# Designing a minibinder against thiopurine S-methyltransferase

The target was a bacterial thiopurine S-methyltransferase.

Target sequence: MDADFWLDRWREGRTHFHQTRVTPLLQKYWPTLDVPAGGQVLVPLAGKSLDMVWLAGQGLRVLGVELSQLAVEQFFDENDLRPEIHQSAQGRHYVAGNLELICGDVFALEDATLAACAGVYDRAALVALPEPMRKRYAREVYGRLGRGCRGILITLDYPQDQMEGPPFSVDDAEVQALYAGHTEARLIDRRDILDKEPKFNQRGVARLDTLVYRLERLG

Starting binder sequence: MSEEEVYEAFEKIFKSILESYDNLIEIFSEFEERAFKFIKEYAPDISKEEAEDLILETQYLYRLLR

This is the structural model for those sequences.
């Protein structure tokens, strides 16, 4: 009974699931970067984010990297795209027009692939990683992006002692420390989102901000 | 099992994996494997497609997505 009721409610929510809209902060701030038309944009740990569809619609070459084959396949299916598939040392590539997802490990991307990126969009990626992995990620992925690569990074800022994560709190001090020496990270927006996040409210988190950074790979 | 208890079980699985592994591939592949085993025990008649959707929804909850 309990399992059946829960599954039935989940199915109803999935069937009546509100369309995930493109992130408003992406739409607001991405145009200010002036990434060249046709530029390649890295979207790490992309999941099946509709933000990739929006970026592709801006005339960019989107390169998503996602570990979960489930997520990659659902992305193309739900967007009515029929990708061509090929394999490389970086993983399995799914390509449809100007959208490419590599089903693979973002740490396994080759230097040439990362150096070709003119943009980067990081939402739900950095904050999903434990602290030692965040340090490695900033160094090994962002540190190899093409010089002058510009990006949008979105993080969360909440009292870490009030919730363990994931998603983790990655505040401005940590962002500055992670990117020091190779990437300029300029805080361009901060928004209180606690009232919009029931899971954080329910855990007694006293404050929850989303932070938006403009990134630029130095060099 | 209530909805809350199911999501609490997924949280415990994911946190346990994060404590045991420091490799991104291992973390996500172990989560998918253990989550699928839990789902098959919890709801043995669930379709493969529904189980996959539930696993992905849980992963989004941990990545901050709804």
């Amino acid at each position: 009974m309990d399992a059946d009721f829960w599954l039935d409610r989940w199915r109803e929510g999935r069937t009546h699931f509100h369309q995930t809209r493109v992130t408003p902060l992406l739409q607001k701030y991405w145009p200010t970067l002036d990434v060249p038309a046709g530029g390649q944009v890295l979207v790490p740990l992309a999941g099946k984010s509709l933000d990739m569809v929006w970026l592709a619609g801006q005339g960019l070459r989107v390169l998503g990297v996602e570990l979960s084959q489930l997520a990659v396949e659902q992305f193309f299916d739900e967007n009515d795209l029929r990708p061509e598939i090929h394999q490389s040392a970086q993983g399995r590539h799914y390509v449809a027009g100007n959208l490419e997802l590599i089903c693979g490990d973002v740490f396994a991307l080759e230097d040439a692939t990362l150096a070709a990126c003119a943009g980067v969009y990081d939402r739900a990626a950095l904050v999903a990683l434990p602290e030692p992995m965040r340090k490695r990620y900033a160094r090994e992925v962002y540190g190899r992006l093409g010089r002058g690569c510009r990006g949008i990074l979105i993080t969360l800022d909440y009292p870490q002692d009030q919730m363990e994560g994931p998603p983790f709190s990655v505040d401005d001090a940590e962002v500055q420390a992670l990117y020091a020496g190779h990437t300029e990270a300029r805080l361009i927006d901060r928004r209180d989102i606690l009232d919009k996040e029931p899971k954080f409210n329910q855990r007694g988190v006293a404050r929850l901000d989303t932070l938006v950074y403009r990134l630029e790979r130095l060099g | 099992m209530s909805e809350e208890e199911v999501y609490e079980a997924f949280e415990k699985i994911f946190k346990s994996i994060l404590e045991s592994y420091d490799n991104l591939i291992e973390i996500f592949s172990e989560f998918e494997e253990r989550a699928f085993k839990f789902i098959k025990e919890y709801a043995p008649d669930i379709s493969k497609e529904e189980a996959e959707d539930l696993i992905l929804e849980t992963q989004y909850l941990y990545r901050l997505l709804r």

Nothing here was measured: every structure and every effect on binding is a prediction.

Round 1. The binder received Glu11Leu in its first helix and Glu52Thr and Leu56Glu in its third. The starting design had no reliable placement on the target, so the old residues had no assignable partners. For these replacements, predicted binding was lower, and they were dropped. The variant also lacked a reliable placement, leaving the decline unexplained.

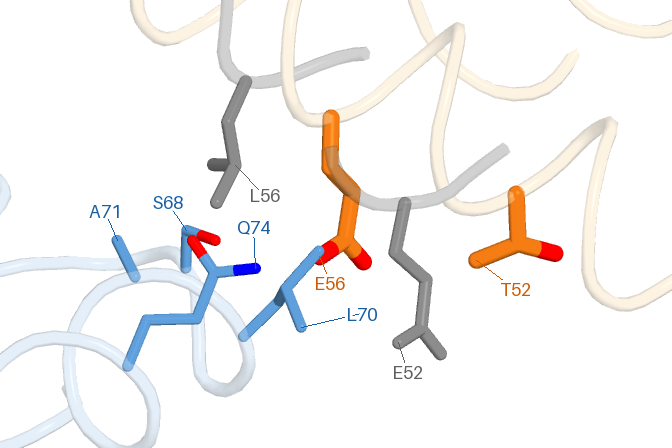
Leu56Glu and Glu52Thr near the target's Ser68, Leu70, Ala71 and Gln74, with old side chains gray, new ones orange and target residues blue. Dashes in these pictures mark polar contacts in a single prediction; the description keeps to bonds found in a majority of the models.

Round 2. Leu61Trp enlarged a third-helix side chain whose partners were likewise unknown. Modelled binding held about steady, and the starting design remained the running best. The position of the binder was still uncertain, so nothing could be said about the new ring's contacts.

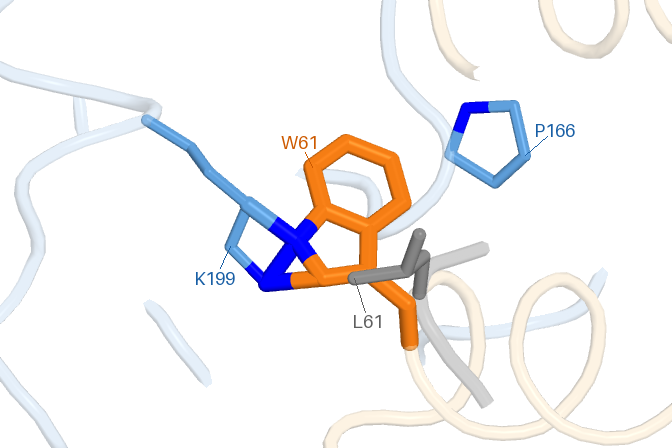
Leu61Trp with the target's Pro166 and Lys199.

Round 3. Leu18Arg put a charge on the first helix, while Glu52Phe and Glu57Leu removed two from the third, all at sites without known partners. Under these replacements, the interface was expected to become weaker, and none was kept. No dependable arrangement emerged to show why.

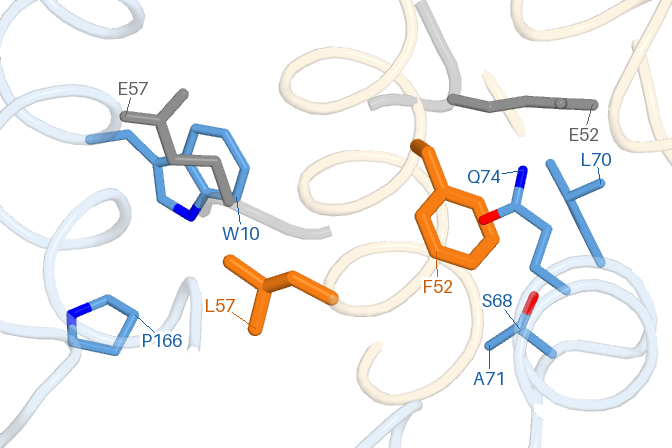
Glu52Phe and Glu57Leu with target residues including Trp10, Leu70 and Gln74.

Round 4. Leu56Val in the third helix was combined with two loop replacements, Asp45Asn and Leu64Gly, again with no established contacts to lose. In this variant, the predicted interaction was strengthened, and it became the running best. The binder now took up a defined position. Val56 lay against the target's Lys48, Leu70, Ala71 and Gln74, the backbone of Gly64 hydrogen-bonded to the target's Arg123, and Asn45 had no consistent partner. A shorter side chain and a flexible glycine may have eased the approach, although their contributions could not be separated.

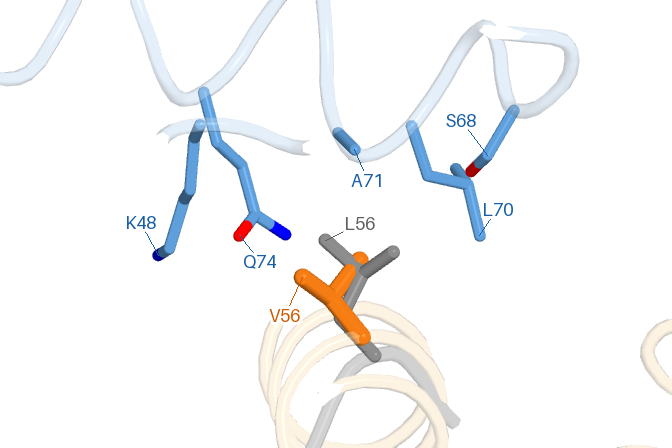
Leu56Val with the target's Lys48, Ser68, Leu70, Ala71 and Gln74.

Round 5. The replacements were Tyr42His in the second helix and Tyr60Gln and Arg63Lys in the third. Tyr42 had rested on the target's Ala3 and Trp6, and Tyr60 on its Phe17; Arg63 had contacted its Ala128 and formed a salt bridge with its Glu66. Compared with the running best, the set was predicted to roughly preserve affinity, and it was not adopted. His42 made a backbone hydrogen bond to the target's Trp6, while Gln60 only grazed its Gly47 and Lys48. Lys63 kept both of the arginine's contacts, adding the target's Ala124 and a hydrogen bond to its Leu45 backbone. New polar contacts perhaps offset the lost aromatic packing.

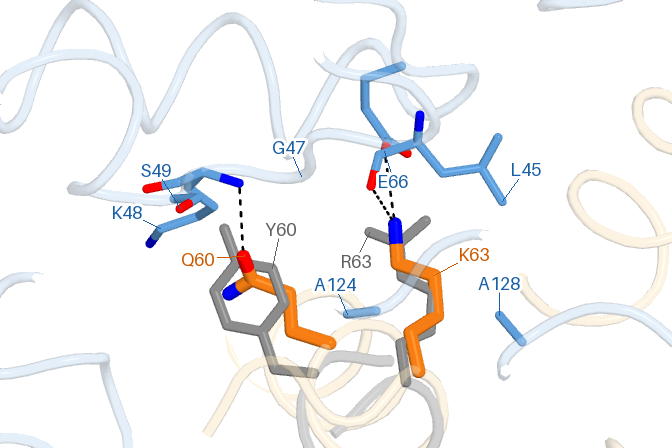
Arg63Lys and Tyr60Gln with target residues including Leu45, Gly47, Lys48, Glu66 and Ala128.

Round 6. Asp53Lys and Tyr62Met both altered the third helix. Asp53 had leaned on the target's Trp10, with a salt bridge to its Arg14 and a hydrogen bond to its Gln74; Tyr62 had skimmed its Pro166, Pro167 and Lys199. For this pair, predicted binding was much higher, and both were carried forward. Lys53 merely brushed the target's Gln74, and Met62 settled against its Pro166. Elsewhere, binder Glu52 gained a backbone hydrogen bond to that glutamine and binder Arg63 reached the target's Ala124, while binder Leu54 left its Trp10. The helix may have seated better overall, but these contacts hardly explained so large a gain.

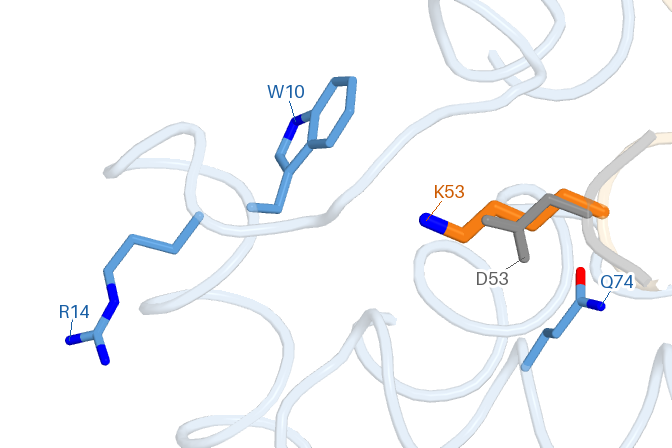
Asp53Lys with the target's Trp10, Arg14 and Gln74.

Round 7. Asn23Tyr in a loop and Ile27Leu in the second helix accompanied Lys53Leu. The first two old residues had lightly touched the target's Met133, and the lysine its Gln74. Modelled binding dropped sharply, and all three were discarded. Tyr23 and Leu27 found no lasting partners, while Leu53 lay against the target's Trp10 and Gln74. The binder's Glu3, Val6 and Ile46 gained contacts near the target's amino terminus, but its Phe28 lost the target's Ser68. Gains on one side possibly came at the second helix's expense.

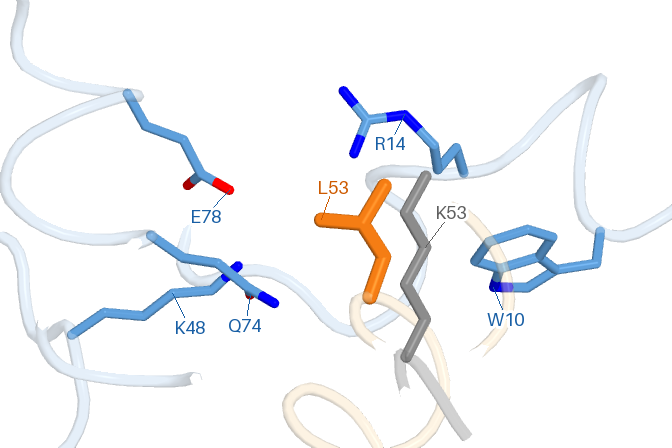
Lys53Leu with the target's Trp10, Arg14, Lys48, Gln74 and Glu78.

Round 8. Ile27Val was paired with Tyr60Glu. Ile27 had grazed the target's Met133, and Tyr60 now lay against its His18 and Gln19, hydrogen-bonding to the latter. Under this pair, the interface was expected to become weaker, so the running best stood. Val27 made no regular contact, and Glu60 rested on the target's Lys48 and bonded to its backbone. Despite small gains elsewhere, binder residues Leu24, Phe28 and Glu32 lost the target's Phe107, Ser68 and Leu70, respectively, suggesting a loosened second helix.

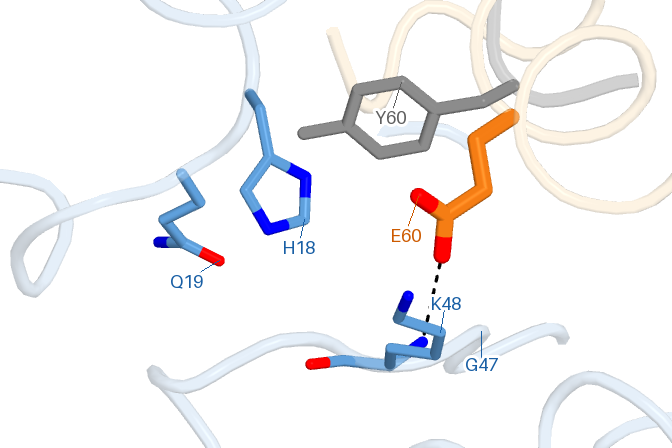
Tyr60Glu with the target's His18, Gln19, Gly47 and Lys48.

Round 9. Leu24Met changed a second-helix residue nestled against the target's Leu67, Phe107 and Met133. In this variant, the predicted interaction was weakened, and leucine was retained. Met24 kept the target's Met133 and reached its Leu129 but lost the other two partners; binder Gln59 gained a hydrogen bond to the target's Ser68. Branched leucine probably fitted this hydrophobic patch better than a flexible, unbranched chain.

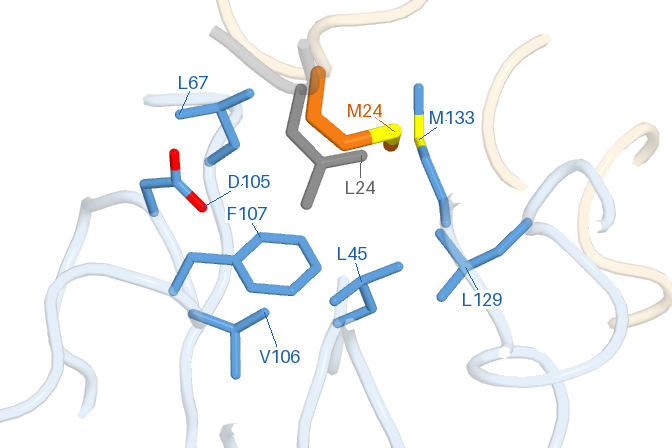
Leu24Met with target residues including Leu67, Phe107, Leu129 and Met133.

Round 10. Phe14Lys replaced a first-helix ring that lay on the target's Pro166. Compared with the running best, it was predicted to reduce affinity greatly, and it was rejected. Lys14 still reached the proline, and a few contacts appeared elsewhere, but the binder's Phe28 lost the target's Ser68, and its Glu32 and Phe36 lost the target's Leu70. Aromatic rings pair well with proline, and this one may also have supported the binder's helical bundle, roles that a charged chain would fill poorly.

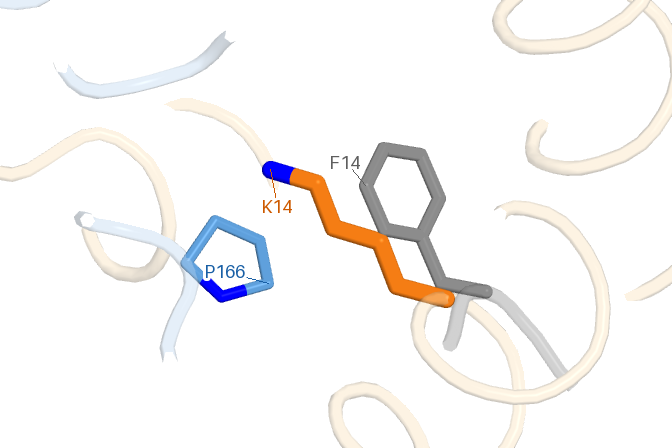
Phe14Lys with the target's Pro166.

Round 11. Leu24Val and Glu32Arg both altered the second helix. Leu24 had contacted the target's Leu67, Phe107 and Met133, while Glu32 had hydrogen-bonded to its Ser68 and rested on its Leu70. For this pair, predicted binding was far lower, and neither was kept. The binder no longer had a reliable placement. Valine may have been too short for the hydrophobic patch, and arginine unable to take over glutamate's role as a hydrogen-bond acceptor; either could have been responsible.

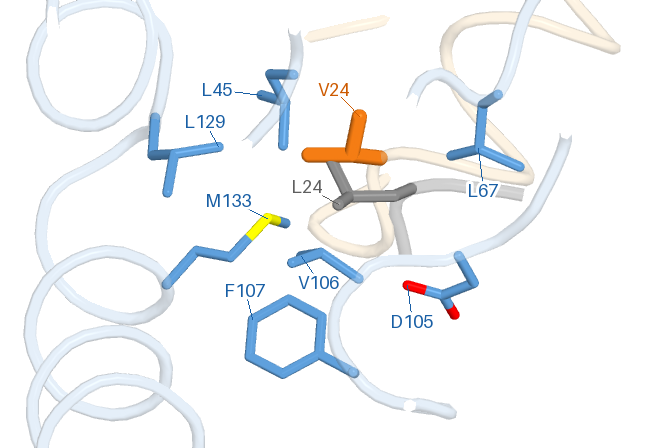
Leu24Val, with the variant laid onto the earlier design's pose, near target residues including Leu67, Phe107 and Met133.

Round 12. Glu52Ala trimmed a third-helix residue that lay against the target's Leu70 and hydrogen-bonded through its backbone to the target's Gln74. Modelled binding rose greatly, and the variant became the running best. Ala52 kept both contacts. The binder's Glu3 gained packing with the target's Trp6 and Thr15 and a hydrogen bond to its His16 backbone, although binder Met62 left the target's Pro166. Small, helix-favoring alanine probably spared the cost of holding a charge beside leucine. Threonine and phenylalanine here had appeared in poorer variants, but only alongside other replacements.

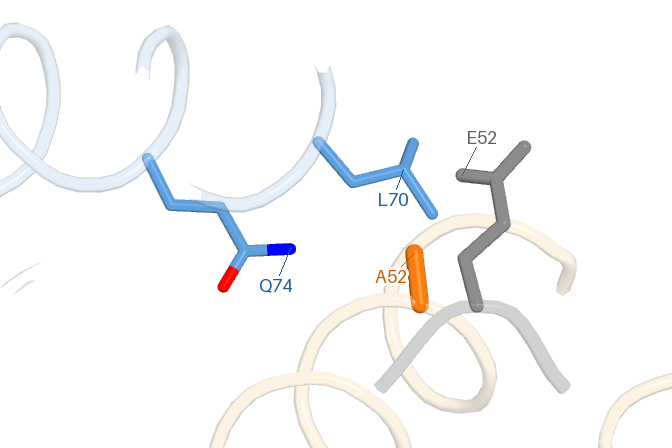
Glu52Ala with the target's Leu70 and Gln74.

Round 13. Asp22Glu lengthened a loop residue that made only glancing contact with the target's Met133. Under this replacement, the interface was expected to become weaker, and aspartate stayed. Glu22 made the same faint contact, and a close approach of like charges, between binder Glu19 and target Glu164, disappeared. The contacts did not explain the decline; aspartate may simply have suited the turn better.

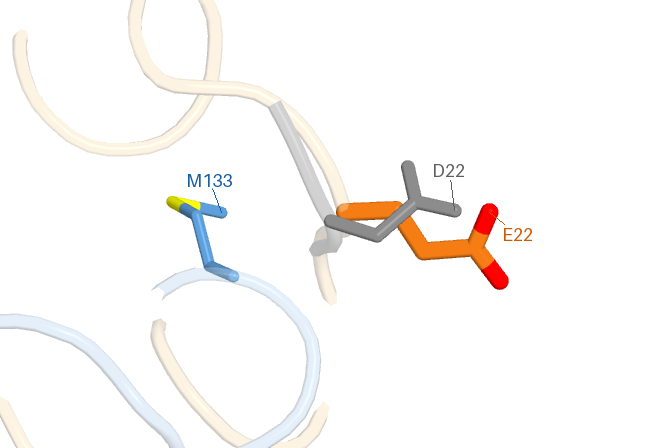
Asp22Glu with the target's Met133.

Round 14. Phe28Tyr was combined with Leu61Trp. Phe28 had covered the target's Glu66, Leu67 and Ser68, and Leu61 had touched its Phe17. In this variant, the predicted interaction was about preserved, and the running best was unchanged. The binder shifted: Tyr28 kept only the target's Leu67, and Trp61 met its Pro167, Lys199 and Phe200. Binder Glu3 lost its recently gained contacts, while binder Lys15 reached the target's Pro166 but neared its similarly charged Arg203. Gains and losses apparently balanced.

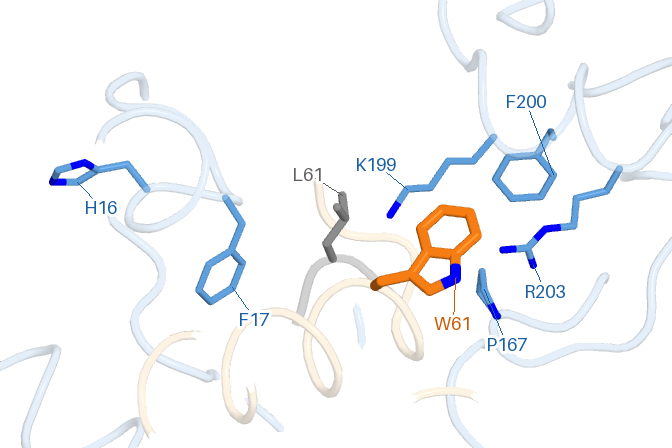
Leu61Trp with target residues including Phe17, Pro167, Lys199 and Phe200.

Round 15. The replacements were Val6Leu, Glu32Gln and Tyr60Phe, one in each helix. Val6 had touched the target's Trp6 and Phe17, Glu32 its Ser68 and Leu70, and Tyr60, by this stage, its Ala46, Gly47, Ser49 and Ala124. Compared with the running best, the set was predicted to reduce affinity, and it was set aside. Leu6 kept the same partners, but Gln32 lacked the hydrogen bond to the target's Ser68, Phe60 lost its Ala46, and binder Phe28 lost its Glu66. The missing hydrogen bond was a plausible cause, though not an isolated one.

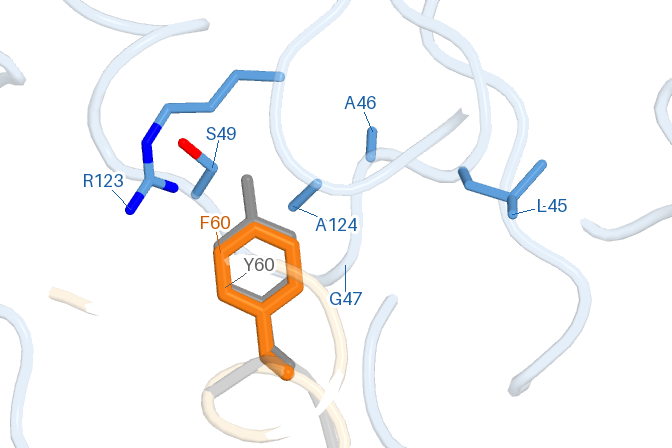
Tyr60Phe with target residues including Ala46, Gly47, Ser49 and Ala124.

The best design overall came from round 12 and carried Asp45Asn, Glu52Ala, Asp53Lys, Leu56Val, Tyr62Met and Leu64Gly. It was predicted to bind far better than the start, with a confidently modelled interface.

Final binder sequence: MSEEEVYEAFEKIFKSILESYDNLIEIFSEFEERAFKFIKEYAPNISKEEAAKLIVETQYLMRGLR

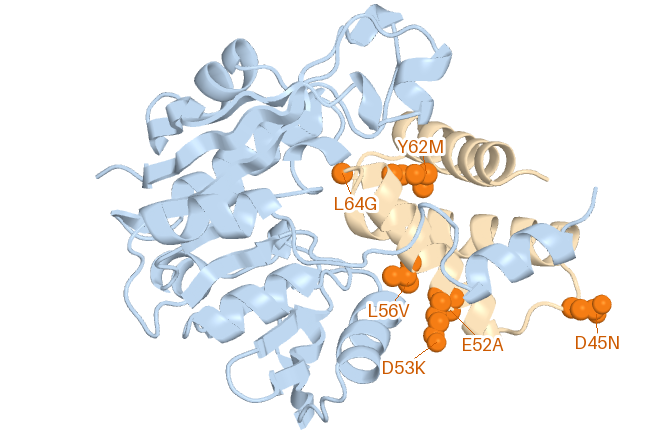
The whole final complex, with the target pale blue, the binder pale orange and side chains differing from the start as orange spheres.

The predictions favored compact, nonpolar side chains facing the target's Leu70 and Gln74: alanine at binder position 52 and, less certainly, valine at 56. They also favored the binder's aromatic Phe14 against the target's Pro166, and its Leu24 against the target's Leu67, Phe107 and Met133. Binder Phe28 and Glu32 held the surface around the target's Ser68, and several poorer variants lost contacts there.

Other features of the best model were not tested individually. Binder Val6, Tyr42 and Leu54 covered the target's Trp6, and binder Tyr60 lay by its Gly47. Binder Glu3, Glu11, Glu57 and Arg63 formed salt bridges with the target's Arg9, Lys199, Lys48 and Glu66, respectively, and the backbone of binder Gly64 bonded to its Arg123. Lys53 and Met62 were favored as a pair.

The clearest choices to avoid in the binder, according to the predictions, were lysine at 14, methionine at 24, and glutamate at 22 or 52. Variants that gave up Glu32 also fared worse, though always with other replacements present. New contacts alone were a poor guide, since they often came with losses elsewhere on the interface.